The target is glycine cleavage system H protein, a small lipoyl-carrying protein involved in glycine breakdown. Its sequence is: MKIDQNARYTKTHEWARKEDDVFVIGISDYAQSTLSDIVYVELPEVGDEIIGGDQFGVVESVKAAADVFSPLSGEVVAINEALEDAPEVVNSDAFGDGWLIKIKAGDETEWDTLLTPEDYQQVIETESE

The site is a patch of valine and tyrosine side chains on strands and a loop, bordered by acidic residues. The binder is a 73-residue minibinder that faces it with two helices, starting from this sequence: STLPEEQRLLASLLRQKARIRRQIAAAMLNGPEGEDREGFLYPLYAELRKVMRKVRITRIRIKALKREIAANQ

Co-folded model of the target and the binder:
């Protein structure tokens, strides 16, 4: 399982990565592998206010659906519109082109509460036992 | 297009969404299993994605029209 060393994580398998003045958010490689082939992604609208820990979207495969929770609070400034036509990019590039939303964080100190890659590795190892 | 026209379009698109969701649910219960399941469900999800793109675009148009109407009051 791939773990991006520049990201921080939730226990529900979302990642956040700081890029310039925004945070990019997606689901981890572990999460996409558990769901199998993703066929549909439902995302918020640009301008929506998101609270950390709240659901902002849904990722669906033919096997399962998973609610997606935000690691951080902020305003949605971008959504990945490519996923409307090619949701399988989440499977093939979960930390790259498979990103879901970008937010401008209201409180960047929330970043410090997220799991480091090392702590997230432990979460995955515990769940796979 | 006018606000009522876009609102009628949105209502029609949401009915299409509901129809496709019922087709997906029925396919999950009574359709093929295993590998054939993907071939049966993938076209329904492709149609769902197209409808939801139109819903998003229509909602943007409705918001713009409402702002325009409010600005003229």
């Amino acid at each position: 399982m791939k773990i991006d060393q520049n990201a921080r994580y939730t226990k529900t398998h979302e990642w956040a990565r700081k890029e310039d003045d925004v945070f990019v958010i997606g689901i981890s490689d572990y999460a996409q592998s558990t769901l199998s082939d993703i066929v549909y992604v439902e995302l918020p609208e640009v301008g929506d206010e998101i609270i950390g820990g709240d659901q902002f979207g849904v990722v669906e495969s033919v096997k399962a659906a998973a609610d997606v929770f935000s690691p951080l609070s902020g305003e949605v400034v971008a959504i990945n519109e490519a996923l409307e036509d090619a949701p399988e990019v989440v499977n093939s590039d979960a930390f790259g082109d498979g990103w879901l939303i970008k937010i401008k964080a209201g409180d960047e100190t929330e970043w410090d509460t997220l799991l480091t890659p090392e702590d997230y590795q432990q979460v995955i190892e515990t769940e796979s036992e | 297009s006018t606000l009522p026209e876009e609102q009628r379009l949105l209502a029609s698109l949401l009915r299409q969404k509901a129809r496709i969701r019922r087709q997906i649910a029925a396919a999950m219960l009574n359709g093929p299993e295993g590998e054939d399941r993907e071939g049966f469900l993938y076209p329904l999800y492709a149609e769902l994605r197209k409808v939801m793109r139109k819903v998003r675009i229509t909602r943007i148009r409705i918001k713009a029209l409402k702002r325009e109407i409010a600005a003229n009051q």

All structures here are predicted, and each effect on binding is computed from them rather than measured. Every variant is built on the best design so far and compared with it, and a substitution is carried forward only if it improves the prediction.

Problem: Would R49T hurt how this binder sticks to the target?

Solution: Yes, it is predicted to hurt. On the binder's second helix, R49 hydrogen-bonds to the backbone of target V39 and E84 and lies against target Y40, E84 and P87. Threonine is probably too short to span these residues, and the variant cannot be placed reliably on the target.

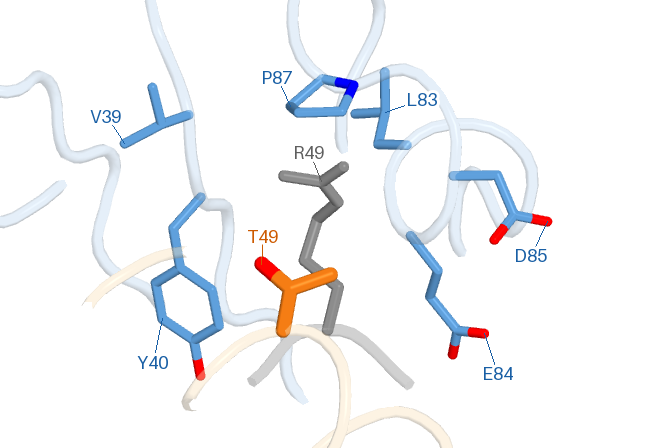
R49T near target V39, Y40, E84 and P87, with the old side chain gray, the new one orange and target residues blue. The close-ups each come from a single predicted structure, whose polar contacts are dashed; the discussion ignores those that don't recur across predictions.

Problem: Does R53E make the binder–target association less stable?

Solution: Yes, the modelled association becomes far less stable. Binder R53, on the second helix, rests against target E84. Glutamate brings a negative charge toward target E84 and D85, and the likely repulsion may be why no dependable binding arrangement emerges.

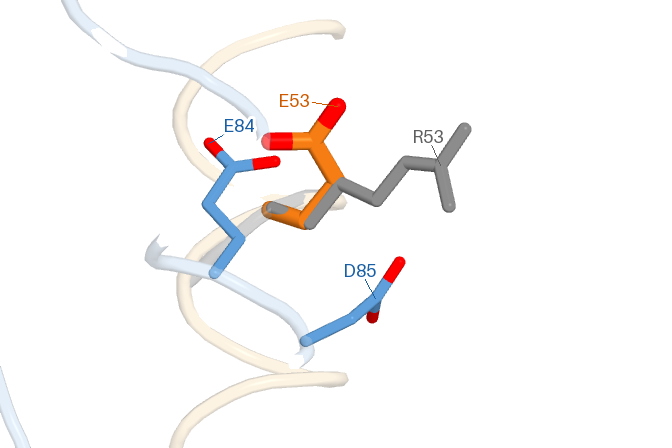
R53E beside target E84 and D85, with the variant overlaid on the earlier design's pose.

Problem: What is the verdict on R53K?

Solution: It is predicted to be highly beneficial. Lysine keeps arginine's contact with target E84 and adds a salt bridge to target D85, while binder Y45 gains contact with target V62. Both side chains are positive, so lysine's advantage may lie in how its slimmer tip fits this acidic pair. R53K is carried forward.

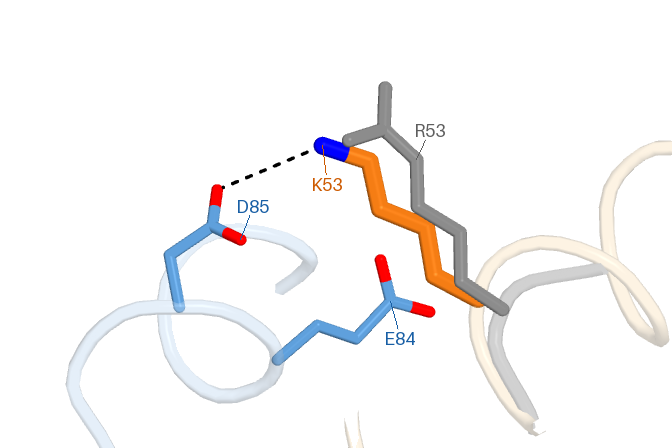
R53K with target E84 and D85.

Problem: What does L41V do to the strength of the complex?

Solution: Nothing notable is predicted. Binder L41, on the second helix, sits against target V62, which the shorter valine only grazes. Binder Y45 also trades its packing against target V62 for packing against target E60. The position seems to tolerate a smaller hydrophobic residue, but without a gain, leucine stays.

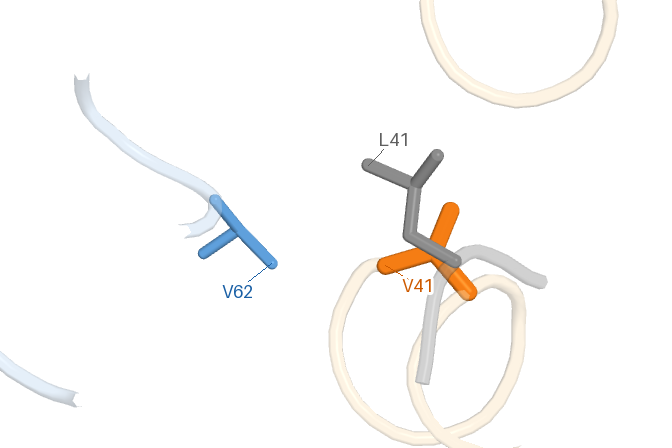
L41V next to target V62.

Problem: Hypothetically, would R21L make this binder worse or better at binding the target?

Solution: Far worse, according to the prediction. R21 reaches from the binder's first helix to form a salt bridge with target E60. Leucine has no charge to offer that carboxylate, which plausibly explains why the binder's placement becomes uncertain.

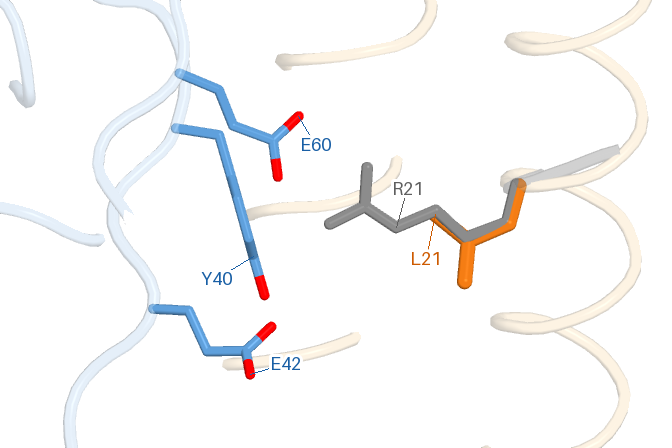
R21L near target Y40, E42 and E60, with the variant overlaid on the earlier design's pose.

Problem: Would you estimate that K63H improves, impairs or maintains binding?

Solution: It is expected to impair binding severely. Binder K63, far along the second helix, forms a salt bridge with target E45. Histidine is shorter and mostly uncharged at neutral pH, so it probably cannot sustain that pairing. No well-defined complex is predicted.

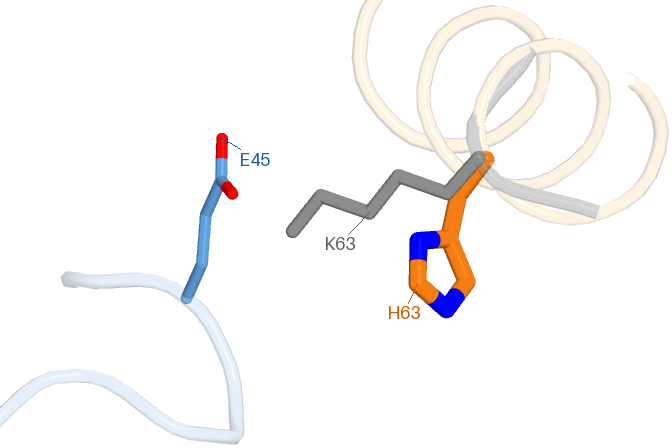
K63H and target E45, with the variant superimposed on the earlier design's pose.

Problem: Would R49M hurt the binder's hold on the target?

Solution: Yes, it is predicted to hurt a great deal. Methionine has much of arginine's length, but its side chain cannot donate hydrogen bonds to the backbone of target V39 and E84. The variant has no trustworthy placement, suggesting that a long, flexible chain is not enough here.

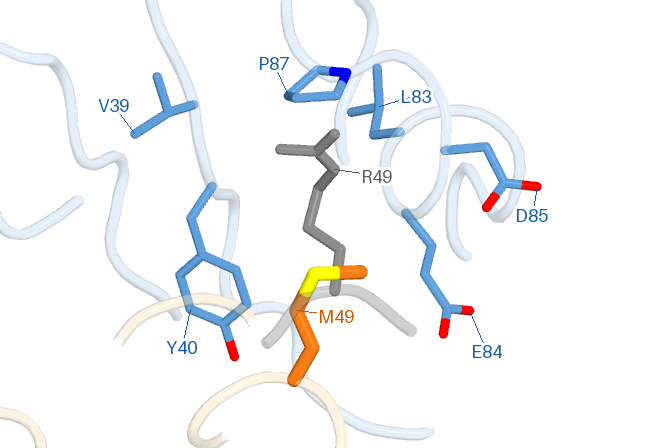
R49M among target V39, Y40, E84 and P87.

Problem: Does L48Y make the association less stable?

Solution: Yes, the computed association is much less stable. Binder L48, on the second helix, rests against target Y40. Tyrosine instead touches target V39 and hydrogen-bonds to target E60, and the binder shifts. Binder R21 gains hydrogen bonds to the backbone of target S61 and V62, and binder Y45 bonds to target D37. However, binder L41 leaves target V62, and binder Y42 loses target D37 and V39. The new bonds apparently do not repay the disturbed fit.

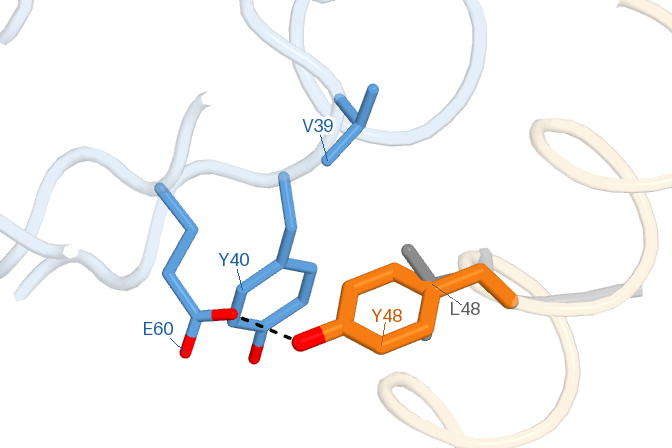
L48Y with target V39, Y40 and E60, the earlier binder overlaid on the variant's pose.

Problem: What is the verdict on L48M?

Solution: It is predicted to be very detrimental. Methionine meets target V39 in place of Y40, and the binder moves again. Binder K17 pairs with target E60 and binder R21 bonds to the target backbone at S61 and K63, but binder L41 and Y42 lose the same contacts as with L48Y. Since methionine is also hydrophobic, leucine's branched shape may be what matters.

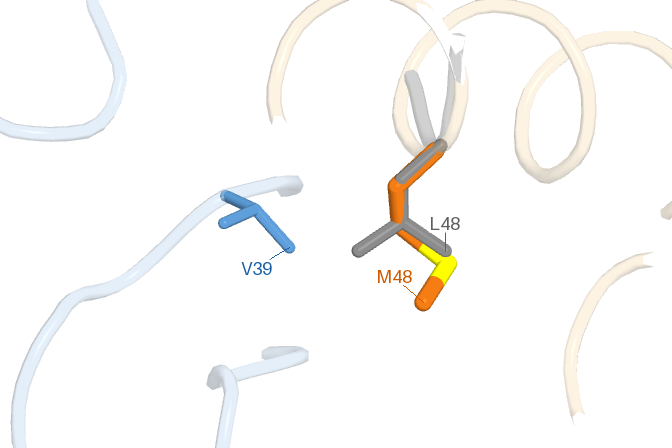
L48M beside target V39, the earlier binder overlaid on the variant's pose.

Problem: What does R49W do to the strength of the complex?

Solution: It greatly weakens the modelled complex, leaving the binder's position unresolved. Tryptophan offers a broad surface, but its rigid, uncharged ring probably cannot follow arginine's path past target Y40 and P87 to the backbone of target V39 and E84.

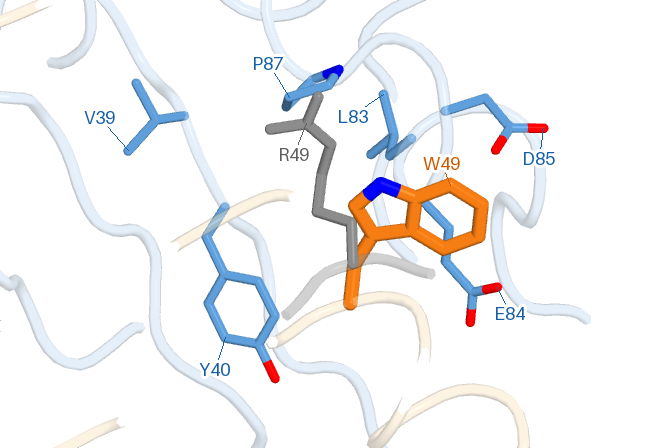
R49W near target V39, Y40, E84 and P87.

Problem: Hypothetically, would R49N make binding worse or better?

Solution: Predicted binding is far worse, with no convincing docked arrangement. Asparagine can donate hydrogen bonds, but it is short and neutral. Polarity alone seems insufficient to bridge the backbone of target V39 and E84 as arginine does.

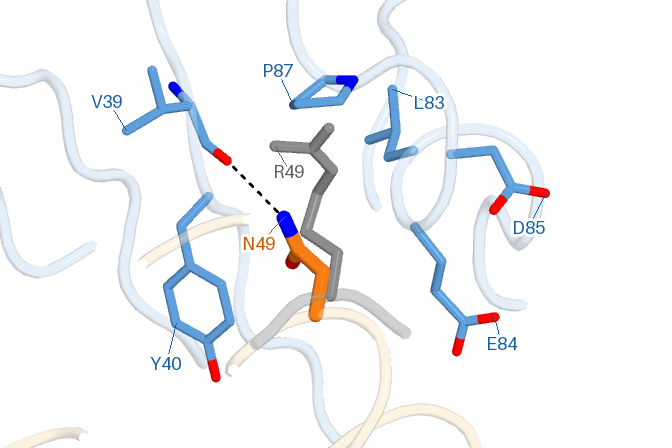
R49N with target V39, Y40, E84 and P87.

Problem: Is L48F likely to improve, impair or maintain binding?

Solution: It is expected to impair binding. Phenylalanine keeps leucine's contact with target Y40 and also reaches target V39 and E60, but the binder shifts. Binder K17 gains a salt bridge to target E60, and binder R21 picks up target S61 and A64. Once more, binder L41 loses target V62, and binder Y42 loses target D37 and V39. Keeping hold of target Y40 may explain why this costs less than tyrosine or methionine.

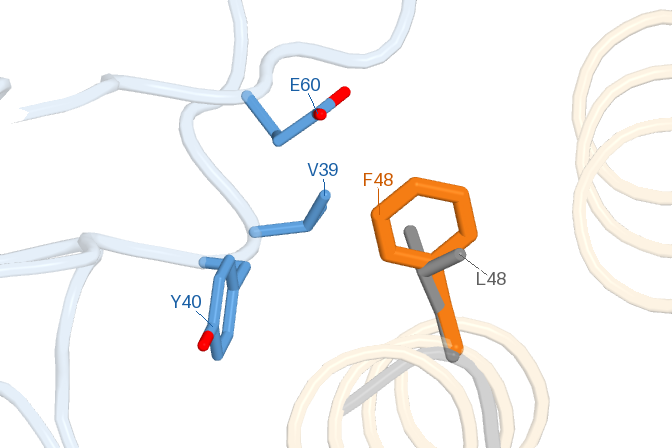
L48F with target V39, Y40 and E60, the earlier binder superimposed on the variant's pose.

Problem: Would G31M hurt how this binder sticks to the target?

Solution: No, it is actually predicted to help. Position 31 lies in a binder loop, where neither glycine nor methionine makes lasting contact with the target. Binder Y45 gains packing against target E60, but that also happens with L41V, so the contacts do not clearly explain the benefit. Replacing flexible glycine might steady the loop. G31M joins R53K in the best design so far.

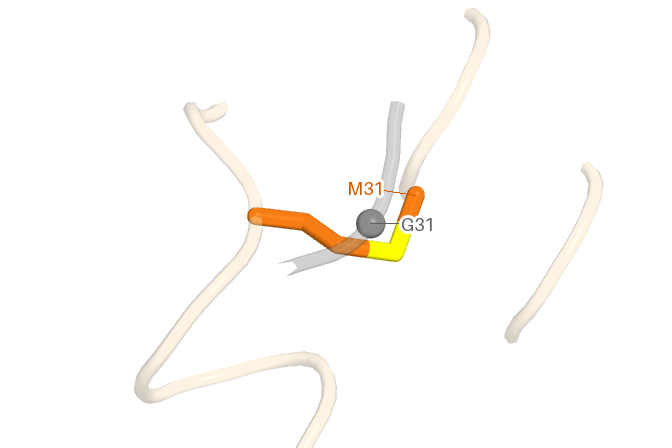
G31M, with no target residue near enough to draw.

Problem: Does Y45H make the binder–target association less stable?

Solution: Yes, predicted stability falls sharply. On the second helix, binder Y45 lies against target V39, Y40, E60 and V62 and hydrogen-bonds to that same E60. The smaller, more polar histidine probably cannot both cover the patch and reach the carboxylate, and the variant finds no reliable position.

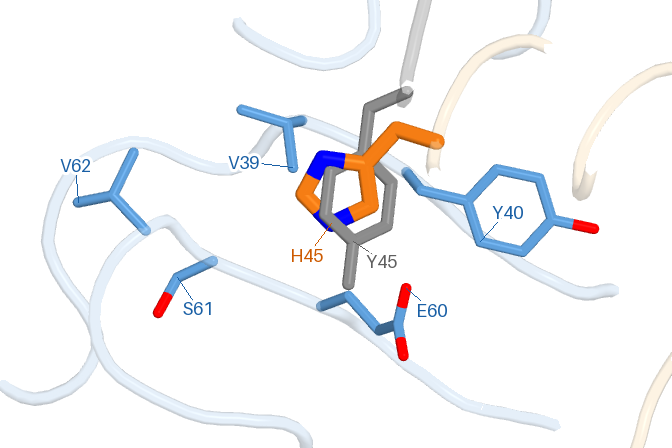
Y45H among target V39, Y40, E60 and V62.

Problem: What is the verdict on Y42R?

Solution: The computed effect is strongly detrimental. In the best design so far, Y42 on the second helix covers target V39 and V62. Arginine gives up that packing for a salt bridge with target D37. Even on this acidic target, covering the valines appears to be worth more than an added charge pair.

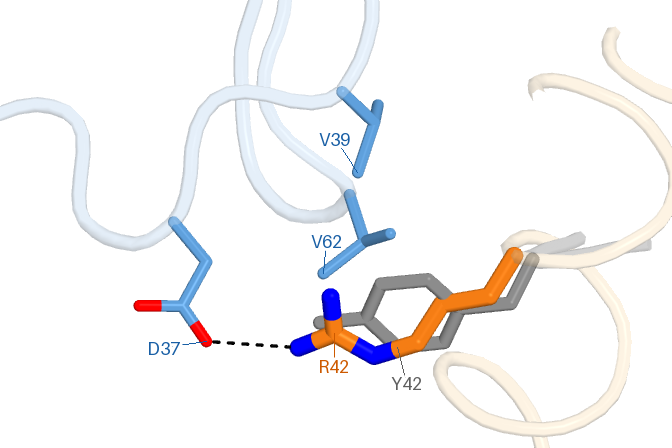
Y42R beside target D37, V39 and V62.

Problem: What does F40V do to the strength of the complex?

Solution: It strengthens the predicted complex. Neither phenylalanine nor valine at this position on the binder's second helix touches the target consistently, so the contacts leave the gain unexplained. F40V is carried forward.

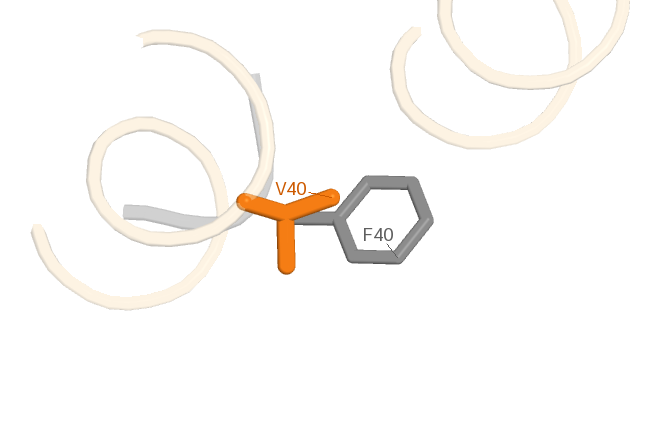
F40V in the binder, with no target residue close enough to show.

Problem: Hypothetically, would R21E make this binder worse or better at binding the target?

Solution: It is predicted to be far worse. The salt bridge from binder R21 to target E60 is lost, and the binder cannot be placed with confidence. Glutamate probably repels target E60 and nearby E42, although the result with leucine suggests that losing arginine is already costly.

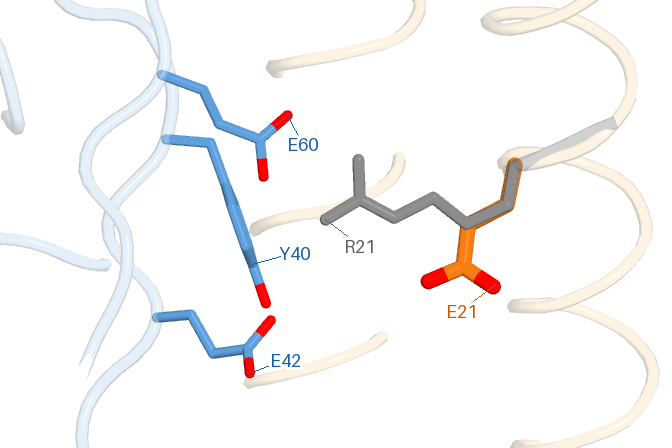
R21E near target Y40, E42 and E60, with the variant overlaid on the earlier design's pose.

The best design overall combines R53K, G31M and F40V. Its predicted binding is far better than that of the starting design, and its interface is modelled with confidence. Its sequence is: STLPEEQRLLASLLRQKARIRRQIAAAMLNMPEGEDREGVLYPLYAELRKVMKKVRITRIRIKALKREIAANQ

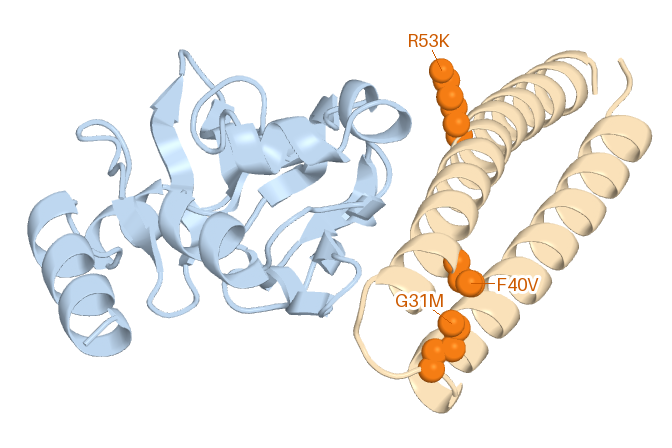
The whole final complex, with the target pale blue, the binder pale orange and the side chains changed by G31M, F40V and R53K as orange spheres.

Against this target, the predictions favor a closely fitted hydrophobic center over target V39, Y40 and V62. Tyrosines at binder positions 42 and 45 cover that patch and, in the final design, hydrogen-bond to target D37 and E60 respectively. Leucine at binder position 48 meets target Y40 alongside binder M52. Binder M28 and L41 lie against target V62, and position 41 also accepts valine.

Around that center, the predictions favor long, positive side chains on the binder: arginine at 21 for target E60, arginine at 49 for the backbone of target V39 and E84, lysine at 53 for target E84 and D85, and lysine at 63 for target E45. Binder R56 also pairs with target E81 and E84, and binder R59 with target E45, though neither is varied here. Outside the contact surface, binder M31 and V40 are favored for reasons that remain unclear.

The predictions argue against neutralizing or reversing the tested positive charges, replacing binder R49 with a short polar or a hydrophobic residue, and trading binder Y42 for arginine or Y45 for histidine. They also disfavor aromatic residues or methionine at binder position 48, where new contacts come with a shifted binder and lost packing on the target's valines.